The target was the Calx-beta domain of human sodium/calcium exchanger 1: ATVTIFDDDHAGIFTFEEPVTHVSESIGIMEVKVLRTSGARGNVIVPYKTIEGTARGGGEDFEDTCGELEFQNDEIVKTISVKVIDDEEYEKNKTFFLEIG

The starting antibody Fv, with VH and VL each numbered sequentially, was: VH: QVQLQQSGPRLVRPSQTLSLTCAISGDSVSKKYVIWSWIRQSPSRGLEWLGRTFYLLSWYNDYAVSVKSRITVNPDTSRNQFTLQLNSVTPEDTALYYCARRPSESPGLYFDYWGQGTLVTVSS VL: QSALTQPASVSGSPGQSITISCTGTSSDVGRSNAVSWYQQHPDKAPKVLLYDNSKRASGVSSRFSGSKSGNTASLTISGLQAEDQADYHCSSSDSNGDYVFGGGTKLTVL

A model of the two together, with the target as the first chain:
């Protein structure tokens, strides 16, 4: 299966390294980098959450994940970890979303 | 092993531009998630951060409020170095100038490699 | 005119423990801005000891430890040795997001 991530509404200071990421479900834990691109000043808390698409959360295709990234002053990258479930069955490619902001 | 080698003049006259270069070996000035900074040290002001440059999808610069109107920090990828230009200097700018590297990925959120220092005197 | 206040000097005997304070404000150290500590021997560039208030940089002896409470961060050096004689600088971010350093503390080992 393929997991796709979209960065659609957090223009300006924070963005994903890539707007779409394709992974195999055998990866186990996928890591997504969030970049701070506007000079990196000050401490900022950036909330994030997973959102179902055709991939189902709740431990079926991925584990629902939400939290906060705390960027210290001059910190320009942090990582979100999402557990992806490998069921070894043939499946069409599925997507879920990771939203920041 | 990362090494930062500084060069530039040691005497600058008031109102002129101070220019220093920091050459990098063992790393790349364009390495993602690494911030390159200039810091100076004087008896009256101690250690003072001046500004930084880093590459993250594009080049970014950021400068200390106290010098923002007079400073430029530029990367040079072809020579794997970065420079400091400080305009309109006065004797208050006399200091030991350092370049330094700061990784921005955990666990390296500190200035881990420093240049050897360049003592710059501003006087007539 | 450092934004972070450190004692100008401290002294100790070999084998003792000493603590160096670094006091900021509620808008920097007290606002959860991380504190780092640097050691500087004469004619040498600073070398990081601690970051993120209490984490030791790679290769740094466990004799160096750090803490932060309220607006004050502390560096503790246990089992003081002659080579610990140096200047010590704390650093953090100010309310503008600039890096700031303490005025420095000269440690003398008697």

All structures and binding effects described here were computed, not measured.

In round 1, the VH Leu56→Ile + VH Tyr60→Phe + VL Ala34→Lys + VL Asn96→Ser variant was predicted to bind about as well as the starting design, which remained the parent sequence. VH Ile56 kept the nonpolar contacts with target Leu35 and Ile76. VH Phe60, lacking a hydroxyl, lost the hydrogen bond to the target's Thr37 backbone but lay against Thr37 and Ser38. Both VL positions kept their backbone hydrogen bonds, which need no particular side chain.

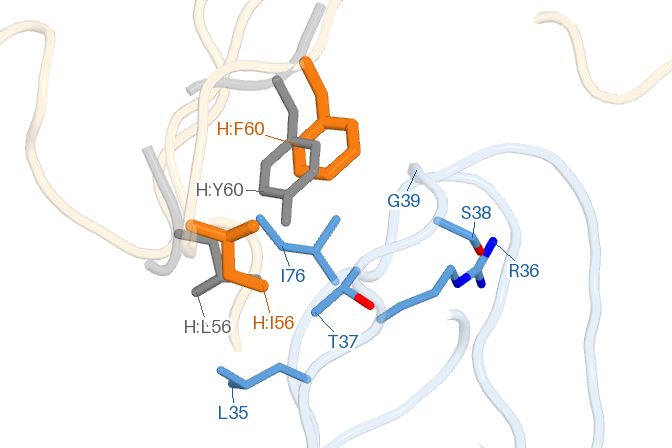
VH Leu56→Ile + VH Tyr60→Phe beside target Leu35, Thr37, Ser38 and Ile76, with old side chains gray, new ones orange and target residues blue. In every panel, a dashed line is a polar contact in that particular model; the text goes by what most predictions agree on, which may be fewer bonds.

In round 2, VH Ile35→Leu + VH Gly108→Pro + VL Ser93→Tyr + VL Asn96→Ser likely made the antibody a looser binder, and the set was dropped. In the parent sequence, VH Ile35 had touched target Asp74 and Ile76, and VL Ser93 had hydrogen-bonded to target Asn73. The variant could not be placed reliably on the target, so contacts offered no explanation.

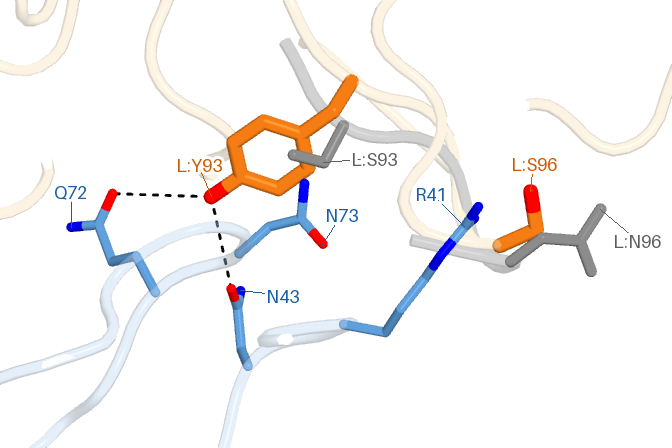
VL Ser93→Tyr + VL Asn96→Ser near target Arg41, Asn43 and Asn73.

The VH Leu56→Ile + VL Ser93→Val variant of round 3 was expected to lose much of its affinity and was discarded. It too gave no dependable binding geometry. Since VH Ile56 had been tolerated in round 1, suspicion fell on VL Val93, which had no hydroxyl to offer target Asn73.

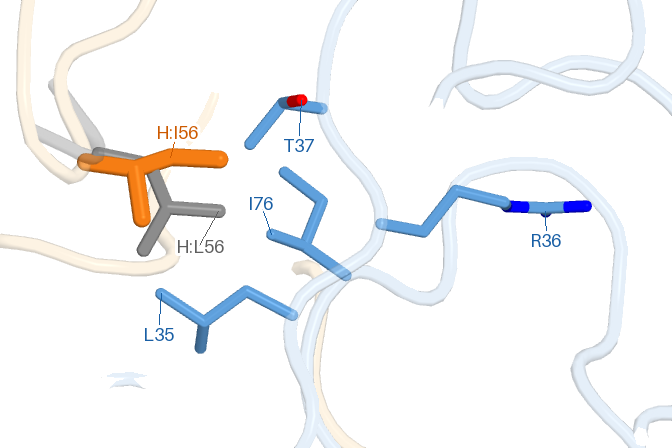
VH Leu56→Ile with target Leu35, Arg36, Thr37 and Ile76.

For VH Phe54→Tyr + VL Ser93→Tyr in round 4, the predicted direction of binding was upward, and this variant became the parent sequence. VH Tyr54 still rested on target Ile76. VL Tyr93 reached further than serine, contacting both Asn43 and Asn73 of the target and moving its hydrogen bond to Asn43. That wider coverage of the polar loops plausibly helped, although the two mutations were not tested apart.

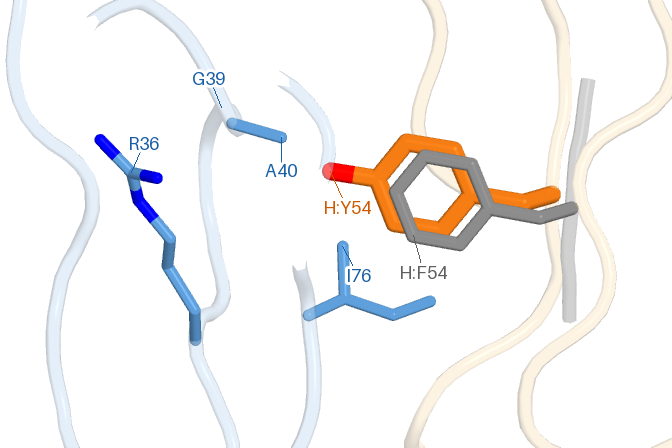
VH Phe54→Tyr among target Arg36, Gly39, Ala40 and Ile76.

In round 5, VH Leu56→Ile + VH Leu57→Gly + VH Ser104→Gly + VL Tyr99→Pro looked, as modelled, like a worse binder than the parent sequence and was not kept. VH positions 56 and 57 both lost their hold on target Leu35. VL Tyr99 had packed against target Asp74 and hydrogen-bonded to it, whereas proline only grazed it. Either the hydrophobic or the polar loss could have been responsible.

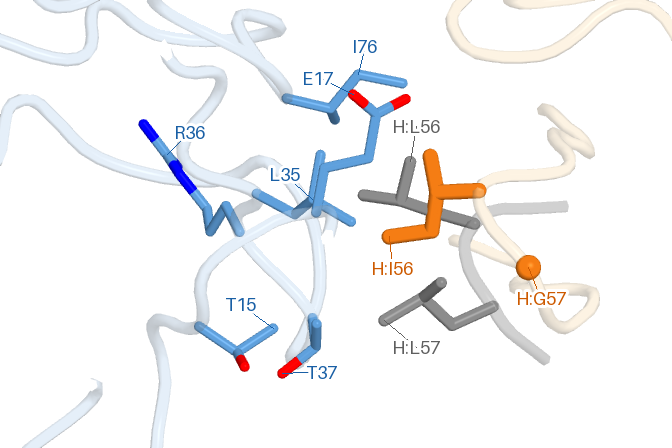
VH Leu56→Ile + VH Leu57→Gly facing target Leu35, Thr37 and Ile76.

Following VH Ile35→Lys + VL Asn33→Lys in round 6, the antibody was predicted to bind far less tightly, and the parent sequence stood. VH Ile35 had contacted target Asp74 and Ile76, and VL Asn33 had hydrogen-bonded to target Asn43. Burying a charge in place of isoleucine may have been costly, but no trustworthy complex emerged to support that idea.

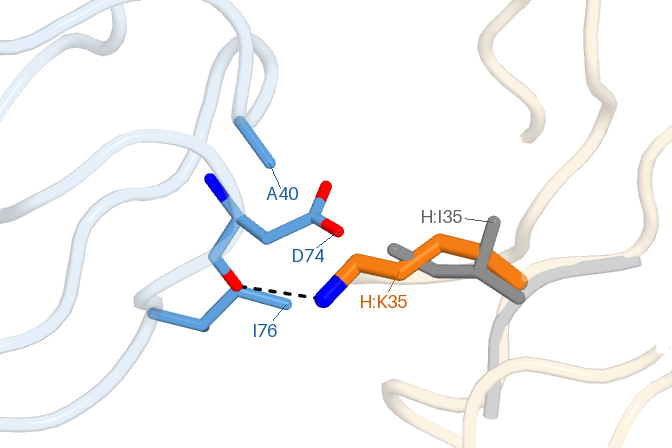
VH Ile35→Lys near target Ala40, Asp74 and Ile76, with the old binder laid onto the new pose.

The VH Ser104→Gly + VL Tyr99→Asp variant of round 7 was expected to bind less tightly than the parent sequence and was set aside. VH Gly104 gave up packing on target Ile76 but made main-chain hydrogen bonds with Ile76 and Val77. VL Asp99 replaced a hydrogen bond to target Asp74 with a nearby negative charge, making repulsion between carboxylates a likely cause.

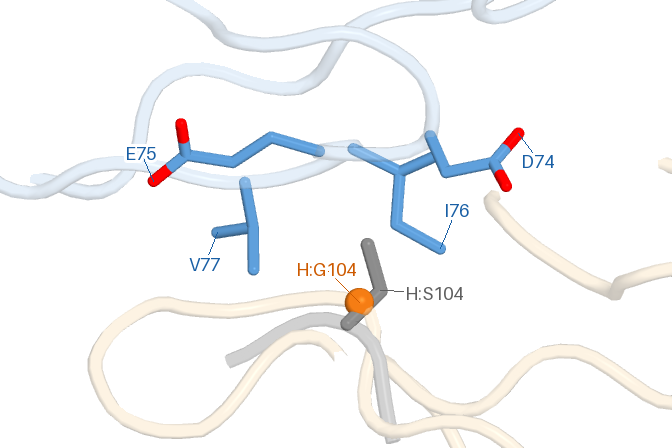
VH Ser104→Gly alongside target Asp74, Glu75, Ile76 and Val77.

In round 8, VH Leu57→Glu + VL Asn96→Trp gave what was predicted to be a looser binder, and neither mutation was retained. VL Trp96 kept the backbone hydrogen bond to target Arg41 and reached target Phe6. VH Glu57, however, left target Leu35, as did the neighbouring VH Leu56. As in round 5, uncovering this hydrophobic residue accompanied a decline, which the new aromatic contact apparently could not offset.

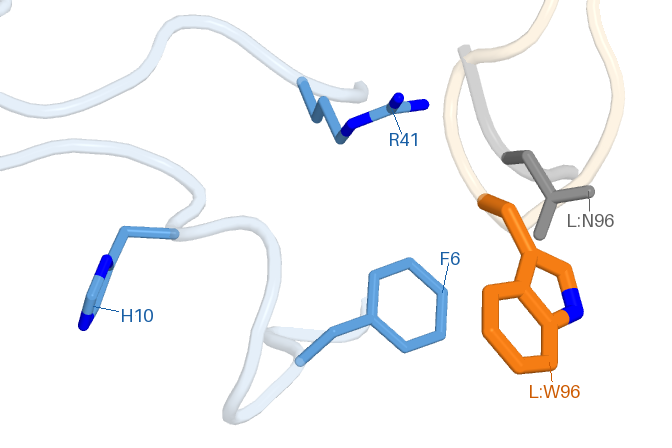
VL Asn96→Trp with target Phe6, His10 and Arg41.

The VL Ser32→Tyr + VL Asn96→Ser variant of round 9 was computed to lose affinity and was dropped. VL Ser32 had only brushed target Asn43, while the tyrosine settled against Asn73. VL Ser96 lost the backbone hydrogen bond to target Arg41, and packing on target Asp74 passed from VH Ile35 and Arg52 to VH Leu109 and VL Tyr93. These mixed changes gave no clear cause, though VL Ser96 had been tolerated in round 1.

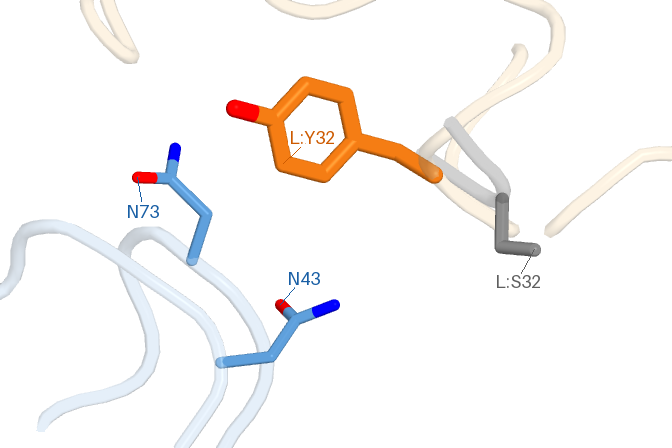
VL Ser32→Tyr near target Asn43 and Asn73, with the old binder superposed on the new pose.

With VH Ser104→Gly + VL Tyr93→Thr in round 10, predicted binding moved downward, leaving the parent sequence unchanged. VH Gly104 again paired with the target's main chain at Ile76 and Val77. VL Thr93 still touched target Asn73 but lost both packing and the hydrogen bond at Asn43, suggesting that a hydroxyl without the ring's size and reach was insufficient.

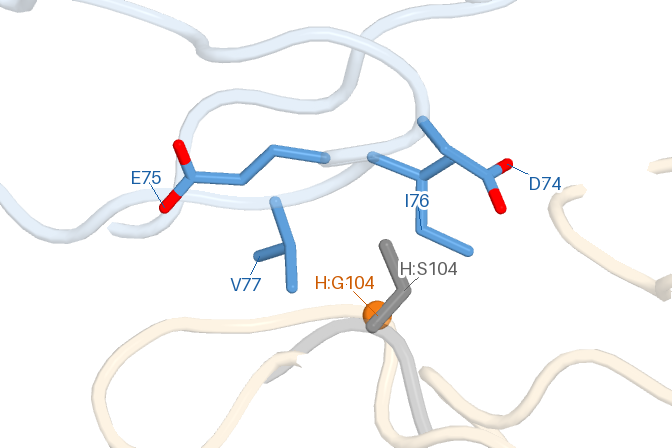
VH Ser104→Gly against the target segment from Asp74 to Val77.

In round 11, the modelled VH Leu56→Ile + VH Ser104→Gly variant looked like neither a better nor a worse binder, and it was not adopted. VH Ile56 lost contact with target Arg36 but kept Leu35, Thr37 and Ile76. VH Gly104 lost serine's hydrogen bonds to the target backbone, which thus seemed dispensable. By inference, the declines in rounds 5, 7 and 10 owed more to the other mutations in those sets.

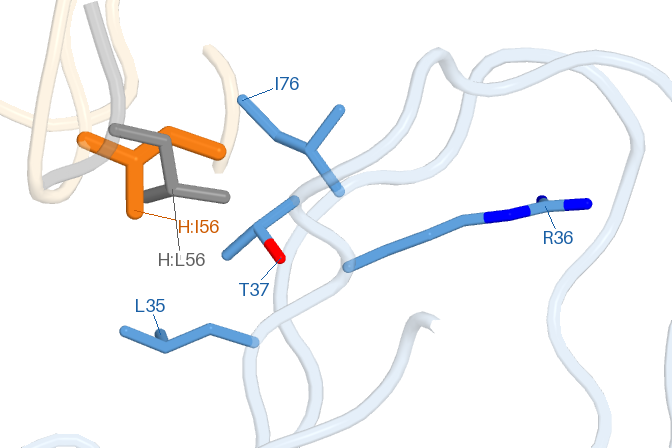
VH Leu56→Ile amid target Leu35, Arg36, Thr37 and Ile76.

Following VH Tyr60→Arg + VH Ser104→Val in round 12, the antibody was expected to bind more tightly, and both mutations entered the parent sequence. VH Tyr60 had by then only packed against target Thr37 and Ser38, whereas the long, flexible arginine both touched Thr37 and hydrogen-bonded to its backbone. VH Val104 exchanged serine's hydrogen bonds for slight contact with target Ile76 and Val77. Elsewhere, VL Tyr93 gained a hydrogen bond to target Asp74. The restored bond to Thr37 may have helped, but neither mutation was isolated.

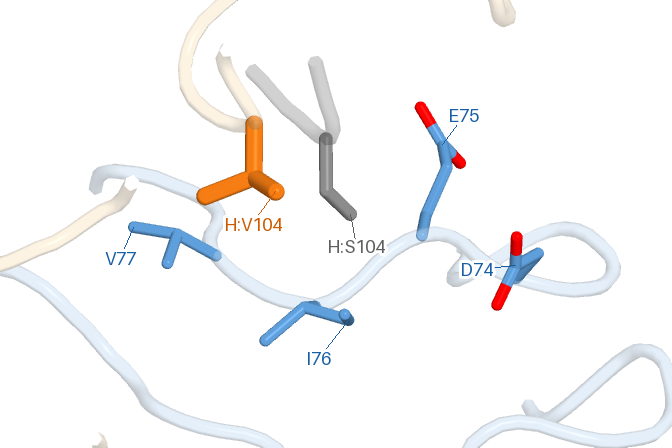
VH Ser104→Val next to target Asp74, Glu75, Ile76 and Val77.

The VH Ile35→Leu + VH Arg102→Phe + VH Glu105→Tyr + VL Ala34→Arg variant of round 13 was predicted to gain affinity and became the parent sequence. VH Leu35 and Phe102 both packed against target Asp74, which lost its salt bridge to VH Arg102 but kept one to VH Arg52. VH Tyr105 traded a salt bridge with target Lys33 for packing on Lys33 and Val77 and a hydrogen bond to Thr79.

Where alanine had made no lasting contact, VL Arg34 hydrogen-bonded to target Gln72 and paired with Glu75, despite lying near the positive Lys78. Exposed salt bridges often contribute little once the cost of shedding water is paid, so exchanging some for aromatic packing may have been favorable. The credit nevertheless belonged to the set as a whole.

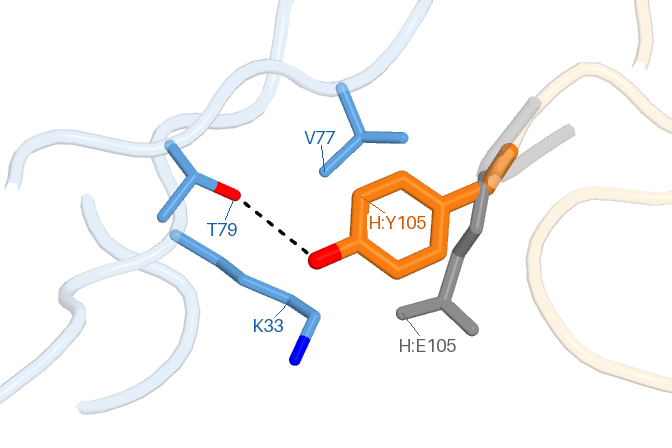
VH Glu105→Tyr with target Lys33, Val77 and Thr79.

For VH Phe102→Arg + VL Arg34→Tyr in round 14, the computed direction of binding was steeply downward, and the pair was rejected. VH Arg102 recovered its salt bridge and hydrogen bond with target Asp74. VL Tyr34 merely leaned on target Gln72, losing the hydrogen bond there and the salt bridge to Glu75. At least one of the replaced residues evidently mattered, and the restored ion pair did not compensate.

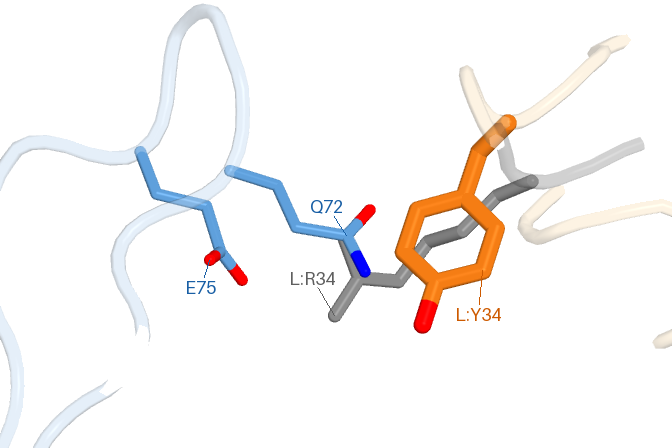
VL Arg34→Tyr beside target Gln72 and Glu75.

In round 15, VH Leu56→Ile + VH Arg60→Phe + VH Tyr105→Glu + VL Asn96→Ser looked in the prediction like a far worse binder and was discarded. VH Phe60 could not hydrogen-bond to the target's Thr37 backbone. VH Glu105 regained the salt bridge with target Lys33 but lost the ring's packing there and the bond to Thr79. Because the other two mutations had been tolerated in round 1, VH positions 60 and 105 were the likelier causes.

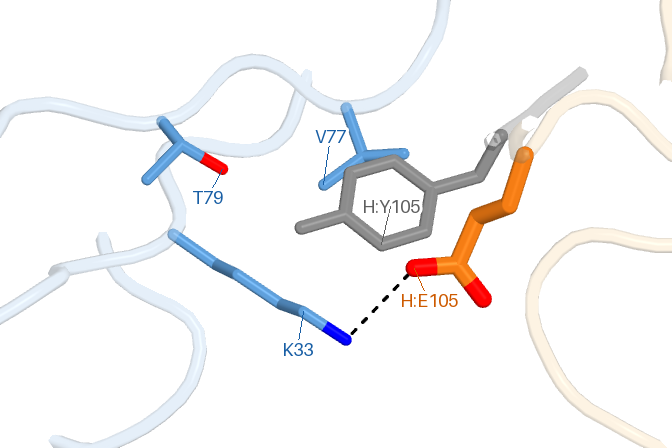
VH Tyr105→Glu opposite target Lys33, Val77 and Thr79.

Following VH Tyr33→Phe + VL Gly97→Leu in round 16, the antibody was expected to bind far less tightly, and the parent sequence was retained. VH Phe33 still covered target Leu35 and Val77 but lost the hydrogen bond to Glu17 and the contact with Lys33. VL Leu97 engaged target Arg41 and Asn73 more closely than glycine had, while VH Tyr54 slipped off target Ile76 and VH Leu56 off target Leu35. The missing hydroxyl, the added bulk or both may have shifted the fit.

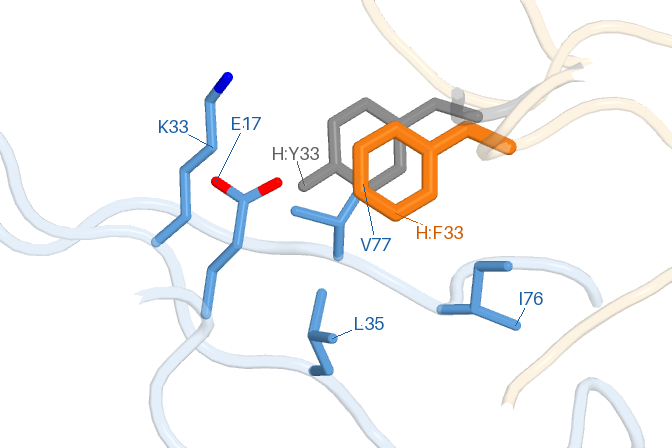
VH Tyr33→Phe among target Glu17, Lys33, Leu35 and Val77.

The best design overall came from round 13 and carried the mutations of rounds 4, 12 and 13. It was predicted to bind far better than the start, with moderate confidence in its modelled interface: VH: QVQLQQSGPRLVRPSQTLSLTCAISGDSVSKKYVLWSWIRQSPSRGLEWLGRTYYLLSWRNDYAVSVKSRITVNPDTSRNQFTLQLNSVTPEDTALYYCARFPVYSPGLYFDYWGQGTLVTVSS VL: QSALTQPASVSGSPGQSITISCTGTSSDVGRSNRVSWYQQHPDKAPKVLLYDNSKRASGVSSRFSGSKSGNTASLTISGLQAEDQADYHCSSYDSNGDYVFGGGTKLTVL

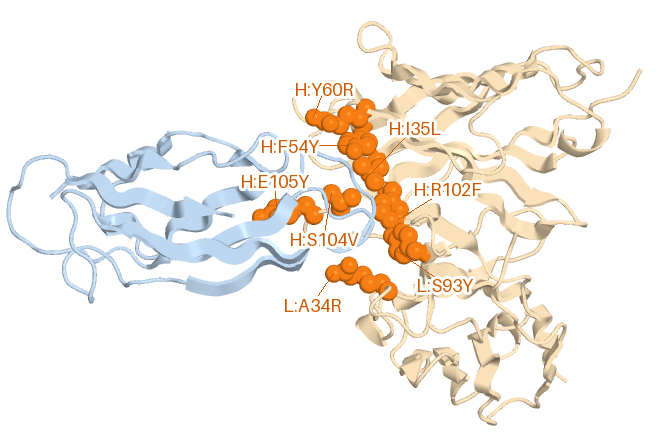
The whole final complex, with the target pale blue, the binder pale orange and side chains that differ from the start as orange spheres.

The predictions favored a binder that covered the target's hydrophobic Leu35, Ile76 and Val77 with aliphatic side chains at VH 56, 57 and 104 and tyrosines at VH 33, 54 and 105. Hydrogen bonds bordered this patch, from VH Tyr33, Arg60 and Tyr105 to target Glu17, the Thr37 backbone and Thr79, respectively. Along the target's loop from Gln72 to Glu75, they favored rings at VH 102, VL 93 and VL 99, together with VH Leu35 and arginines at VH 52 and VL 34 to meet Asp74 and Glu75. VL Asp98 paired with target Arg41.

They disfavored variants that uncovered target Leu35, placed an acid beside target Asp74, put lysine at VH 35, used valine or threonine at VL 93, or removed the polar contacts of VH Tyr33, VH Arg60, VH Tyr105 or VL Arg34. Since every round changed several residues, these preferences were firmer for combinations than for any single side chain.